# Residue replacements in a minibinder against an ArsR/SmtB family transcription factor

The target is an ArsR/SmtB family transcription factor from Aeromicrobium wangtongii.

Target sequence: MSNADQQDPPSPPATPAPGEPLDWVGTFGLLSDPTRMKILLAIHDRPDSAVFELAEATALPTNTVTQALRTLHHAGVVSVRREGRYRRWTLAQEAAHQLLHHISDPPAAAHGQ

Starting binder: PSPEEIRREIEEIAKNFFDVFKIFSGNRVERIASLGEFLERFLKANEDDEKLRILFSKLHKLYKEELERLKREEAAQ

Modelled complex:
Amino acid sequence: MSNADQQDPPSPPATPAPGEPLDWVGTFGLLSDPTRMKILLAIHDRPDSAVFELAEATALPTNTVTQALRTLHHAGVVSVRREGRYRRWTLAQEAAHQLLHHISDPPAAAHGQ
Amino acid sequence: PSPEEIRREIEEIAKNFFDVFKIFSGNRVERIASLGEFLERFLKANEDDEKLRILFSKLHKLYKEELERLKREEAAQ
Repeated sequence: MSNADQQDPPSPPATPAPGEPLDWVGTFGLLSDPTRMKILLAIHDRPDSAVFELAEATALPTNTVTQALRTLHHAGVVSVRREGRYRRWTLAQEAAHQLLHHISDPPAAAHGQ
Repeated sequence: PSPEEIRREIEEIAKNFFDVFKIFSGNRVERIASLGEFLERFLKANEDDEKLRILFSKLHKLYKEELERLKREEAAQ
């Protein structure tokens, strides 16, 4: 186990490194899917949600939400942390927060489906 | 892939994104205009990114056409 190399965590705190090269075209491509957009908006509305909460909020099957989150996580759009036996998801980038804010205010309760 | 194929692929992403954006924004003029301003600022911060410039050029055309269409529909009411 290479635990000694982690004694010095110089990683900047979720640095919003302005001007960092990101695959933004790929990110927009991921946002071009209504299912992924629903999930991202739910995370934006309620950061640190678990999969079952996101499935409930989006009215999507748990497996669908899990697969979408894996895709988004691999692309760096969302991040996950462990909390006990739950995994909690949040947006990984400030620009994603701002973009999702411009897409929609919280939808009316009538379409909670 | 050729440069032309890459451009077409990026422009298709722009079209698909804008279609999804319209669904979730409710086609409101204020929200479409606000997105335009956000994208322009974001582009200025990333103007060395040629692919992003292609994406935003297509998005810019799409949102301007949509604003004009919404204005025509409002005037026809």

All structures and effects on binding are computed estimates, and none has been tested by experiment.

## 1. F24R + L35M + D49S

Binder F24, in helix 1, lies against target P34, M37, K38 and L41; L35 grazes target L99 and H102, and loop residue D49 grazes target L22. In the model, these replacements appear to compromise binding severely. R24 keeps only target L41, although M35 packs against target L99, H102 and I103. Losing the ring from a largely nonpolar patch probably outweighs that gain.

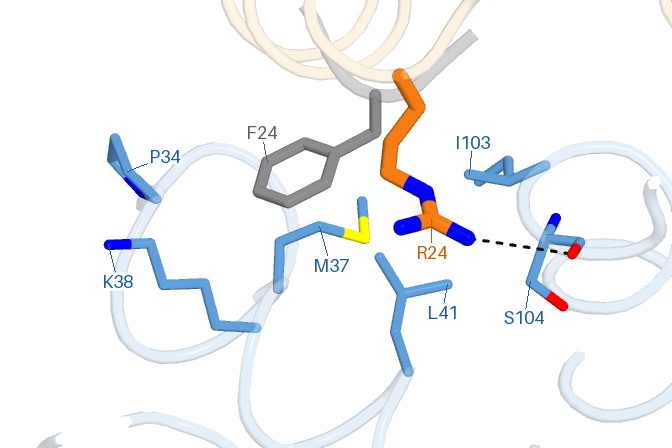
F24R beside target P34, M37, K38 and L41, with the old side chain gray, the new one orange and target residues blue. Only one of the repeated predictions is pictured each time, with dashes for its possible hydrogen bonds; the description keeps to bonds found in a majority of the models.

## 2. E37S + K51L

The binder is altered at E37 in helix 2, which has no stable target contact, and K51 in helix 3, which brushes target V25. Its predicted grip tightens, and this design becomes the running best. The contacts are unchanged and do not explain the gain.

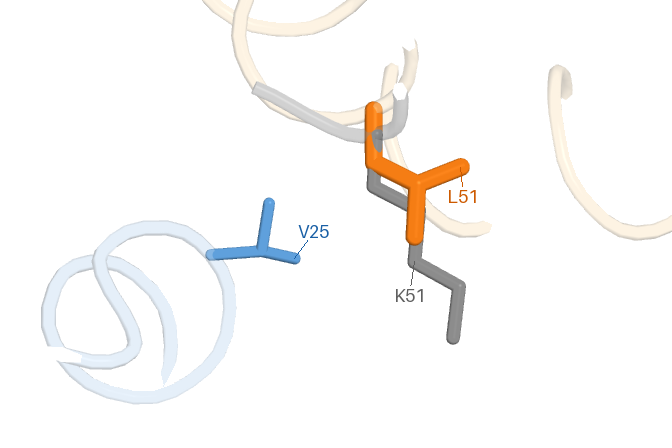
K51L beside target V25.

## 3. N16F + R31F

Binder N16 grazes target S32, while R31, in helix 2, forms a salt bridge with target D105 and hydrogen bonds to the backbone of target I103 and S104. The variant's predicted grip loosens sharply. No reliable pose emerges. Phenylalanine cannot supply arginine's polar bonds, a plausible cause, though N16F may contribute.

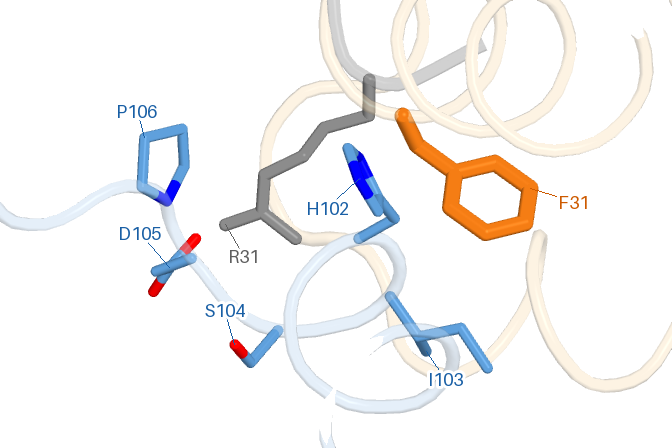
R31F, laid onto the earlier pose, near target I103, S104 and D105.

## 4. V20Q + F24P + R41F

Binder V20 rests on target S32, P34 and M37, beside the patch that F24 covers; R41 brushes target H102. Computed binding is far down against the running best. The complex cannot be modeled with confidence. Proline probably disrupts helix 1, and glutamine brings a polar group to a mostly nonpolar site.

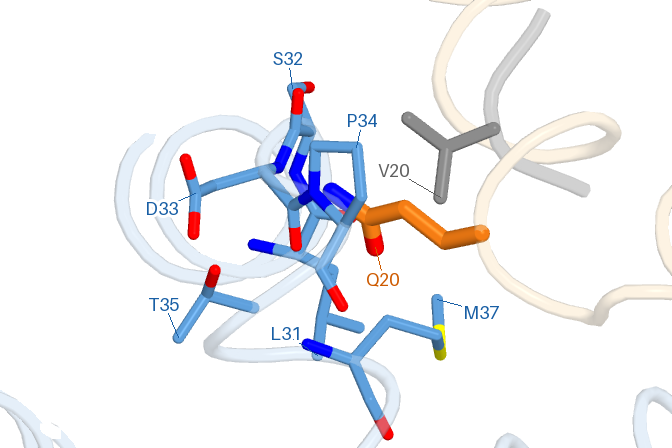
V20Q, laid onto the earlier pose, near target S32, P34 and M37.

## 5. L52I + L55M

In binder helix 3, L52 contacts target W24 and L55 contacts target F28. These replacements are expected to leave the binder binding much less tightly. Both contacts persist and M55 adds target V25, but binder I13 loses target G29 and S32, and binder F17 loses target I103. Altered shapes in helix 3 may unsettle helix 1.

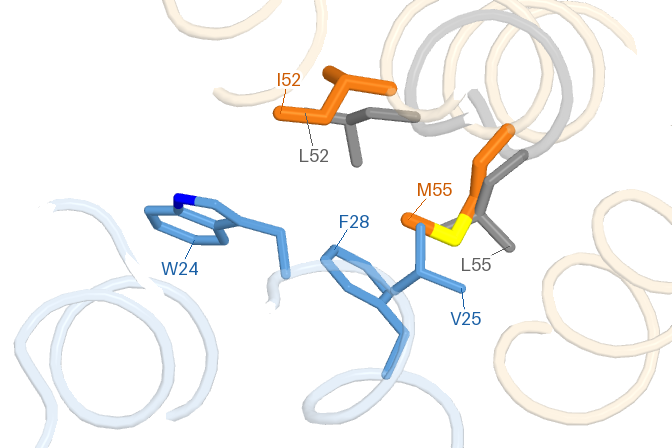
L52I + L55M beside target W24, V25 and F28.

## 6. I10L + N16S + R31V

Binder I10 sits against target V25, N16 skims target S32, and R31 pairs with target D105. With these replacements, predicted binding ends up far worse. The pose shifts, L10 only brushes target V25, and V31 meets target P106. The loss of arginine's polar bonds is again a likely contributor.

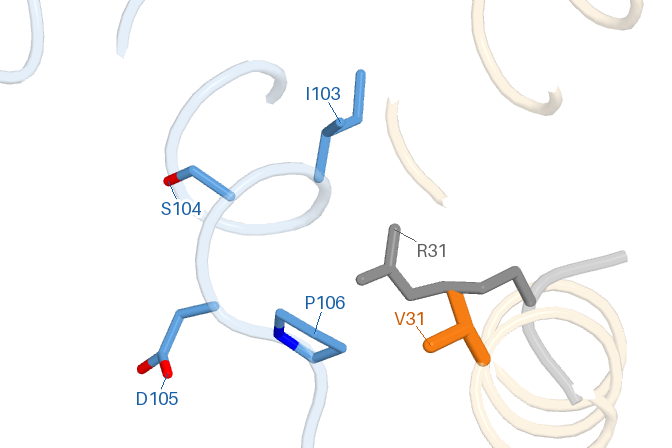
R31V beside target I103, S104, D105 and P106.

## 7. F17I + L52F

Binder F17, in helix 1, nestles among target F28, L31 and I103 and makes a backbone hydrogen bond with target S32; L52 contacts target W24. In the model, the pair appears to weaken binding greatly. The pose is uncertain. Isoleucine may underfill the ring's site, or F52 may crowd target W24.

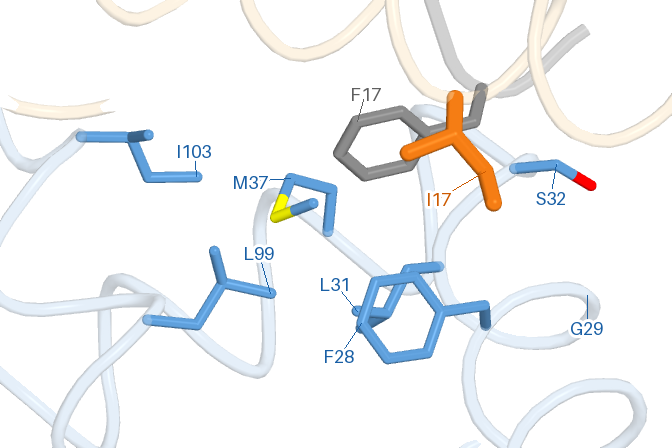
F17I near target F28, L31, S32 and I103.

## 8. I13L + F24N

The binder is altered at I13, which contacts target F28, G29 and S32, and at F24, which covers target P34, M37, K38 and L41. Its predicted grip is greatly loosened. L13 adds target V25, but N24 retains only target M37 and L41. Binder R31 loses its salt bridge, and binder S34 its hydrogen bond to target H102. As in design 1, a polar residue seems a poor substitute for F24.

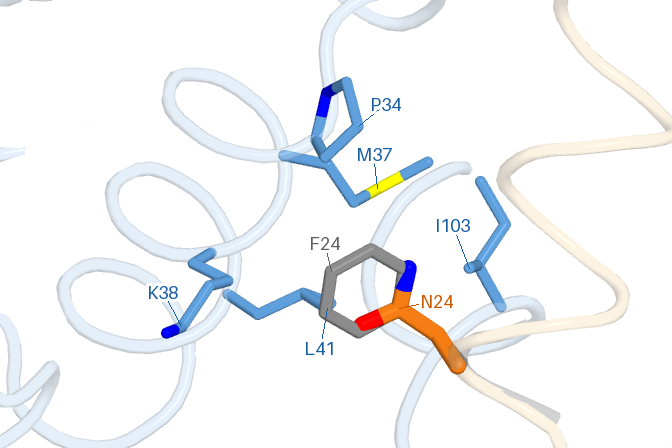
F24N beside target P34, M37, K38 and L41.

## 9. V20I + R31E + L51F

Binder V20 contacts target S32, P34 and M37, R31 pairs with target D105, and L51 grazes target V25. The variant's modeled grip loosens markedly. I20 and F51 keep those contacts, but E31 meets only target P106. Binder I13 and F17 also lose target S32 and I103, respectively. Repulsion between binder E31 and target D105 is a plausible cause.

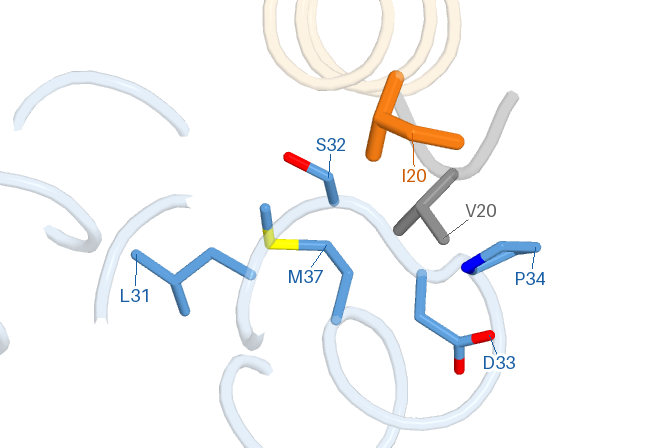
V20I beside target S32, P34 and M37.

## 10. F17H + F38I

Binder F17 contacts target F28, L31 and I103, while F38, in helix 2, lies along target Q98, L99 and H102. Predicted binding falls far below that of the running best. No dependable pose is found. Both replacements reduce hydrophobic bulk, which probably weakens the center of the interface.

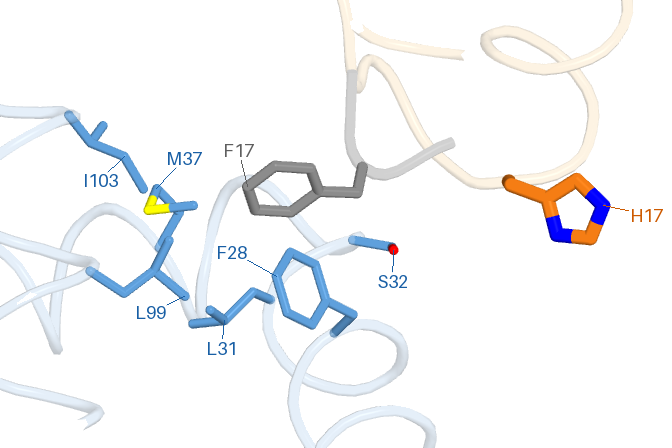
F17H, laid onto the earlier pose, near target F28, L31 and I103.

## 11. F21Y + L55P

Binder F21, in helix 1, touches target I103, and L55 touches target F28. The replacements are expected to leave the binder holding far less tightly. Y21 keeps its contact, whereas P55 has no lasting one. Binder F17 gains target M37, and binder F38 trades target Q98 for W24. Proline likely distorts helix 3, so the tyrosine cannot be judged separately.

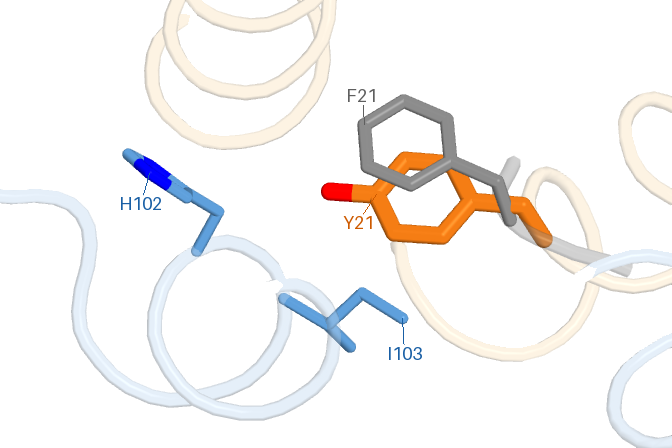
F21Y beside target H102 and I103.

## 12. F42M + L59A + K71E

Binder F42, in helix 2, contacts target W24; in helix 3, L59 contacts target F28 and K71 has no stable target partner. Predicted binding ends up better, and all three replacements are carried forward. M42 retains target W24, while A59 only skims target F28. Binder F38, F21 and R31 gain packing against target W24, H102 and I103, respectively, although binder I13 loses target G29 and F17 loses target I103. Flexible methionine and small alanine may let their neighbors settle closer.

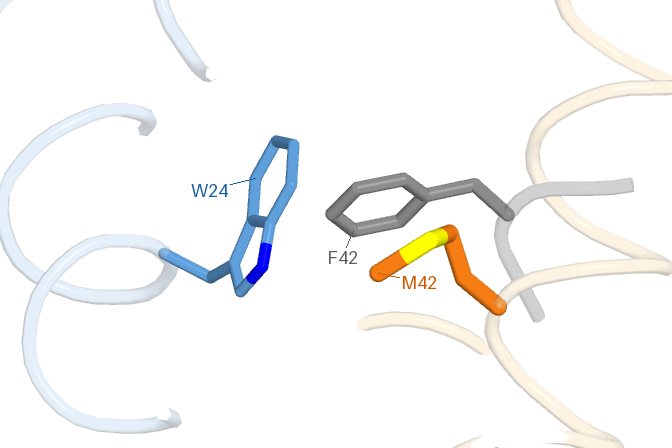
F42M beside target W24.

## 13. F38I + A45E + L52A

Binder F38 now spans target W24, L99 and H102, L52 contacts target P21 and W24, and A45 makes no lasting contact. The replacements appear to compromise modeled binding heavily. I38 keeps only target H102, A52 keeps only target W24, and E45 adds no contact. The smaller side chains probably leave this surface poorly covered.

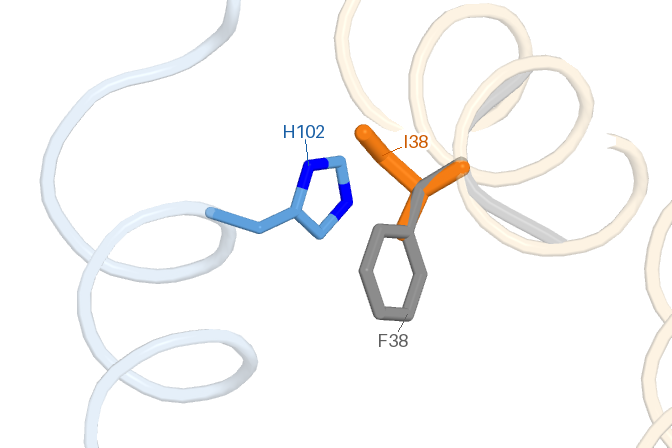
F38I beside target H102, with the old binder laid onto the new pose.

## 14. S25A + N46Y + Y63A

The binder is altered at S25, which grazes target I103, and at N46 in helix 2 and Y63 in helix 3, both without stable target contacts. Its predicted grip is tightened, making this the running best. Y46 reaches target W24 and binder S34 packs against target H102, while neither alanine engages the target. Added aromatic packing is the likeliest reason, though no design isolates it.

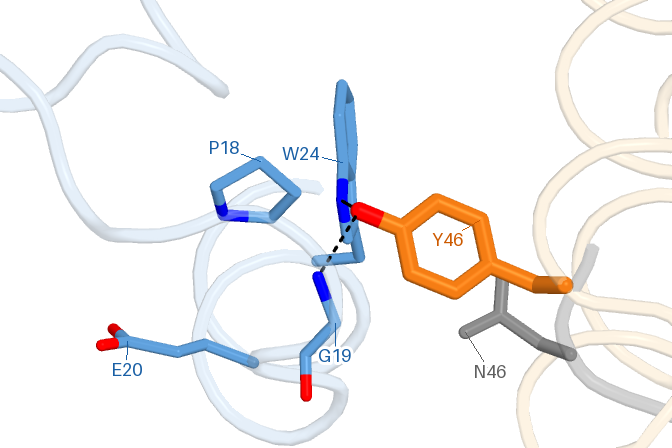
N46Y near target P18, G19, E20 and W24.

## 15. F17W + L35I + F38I

Binder F17 contacts target F28, L31 and L99, L35 contacts target H102, and F38 spans target W24, Q98, L99 and H102. The variant's computed grip loosens greatly. W17 loses target L99, I35 switches to it, and I38 again holds only target H102. The missing ring at position 38 probably matters, and tryptophan may fit poorly.

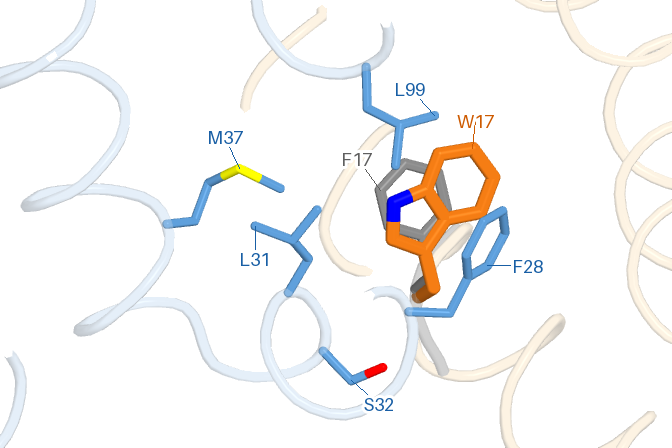
F17W beside target F28, L31, S32 and L99.

## 16. V20R + F38L + F56Y

Binder V20 rests on target S32, P34 and M37, F38 reaches from target W24 to H102, and F56, in helix 3, contacts target W24 and F28. Predicted binding is steeply down against the running best. No trustworthy pose results. Arginine may be too long and polar for valine's site, and leucine may cover less than phenylalanine.

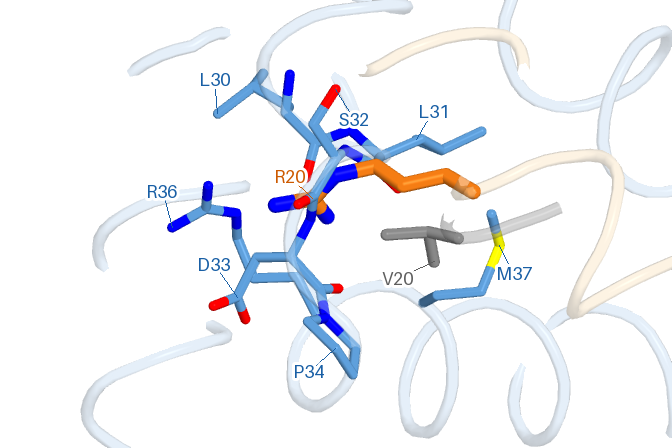
V20R, laid onto the earlier pose, near target S32, P34, R36 and M37.

## Final design and what the predictions favor

The overall best is design 14, which carries S25A + E37S + F42M + N46Y + K51L + L59A + Y63A + K71E and is predicted to bind far better than the starting binder.

Final sequence: PSPEEIRREIEEIAKNFFDVFKIFAGNRVERIASLGSFLERMLKAYEDDELLRILFSKAHKLAKEELERLEREEAAQ

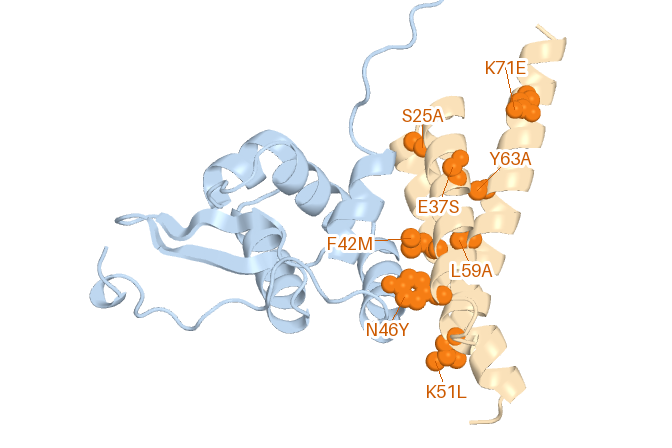
The final complex, with the target pale blue, the binder pale orange and side chains that differ from the start as orange spheres.

The predictions favor a broad hydrophobic face with a polar anchor, although every design combines replacements, so preferences at single positions are inferred. In binder helix 1, they favor F17 against target F28, L31 and L99, compact V20 and aromatic F24 over target P34 and M37, and F21 against target H102 and I103. Nonpolar binder I10, I13, L52, L55 and F56 cover target W24, V25 and F28.

In helix 2, they favor positively charged R31 opposite target D105, a hydrogen bond from S34 to target H102, and the ring of F38 spanning target W24 to H102. Room for gains appears around target W24, where flexible M42 and aromatic Y46 of the binder sit.

The predictions disfavor designs with polar residues at binder positions 17, 20 or 24, aliphatic residues at 38, loss of arginine at 31, or proline within the interface helices. Even conservative replacements at packed positions, such as L52I + L55M, can carry a large predicted cost.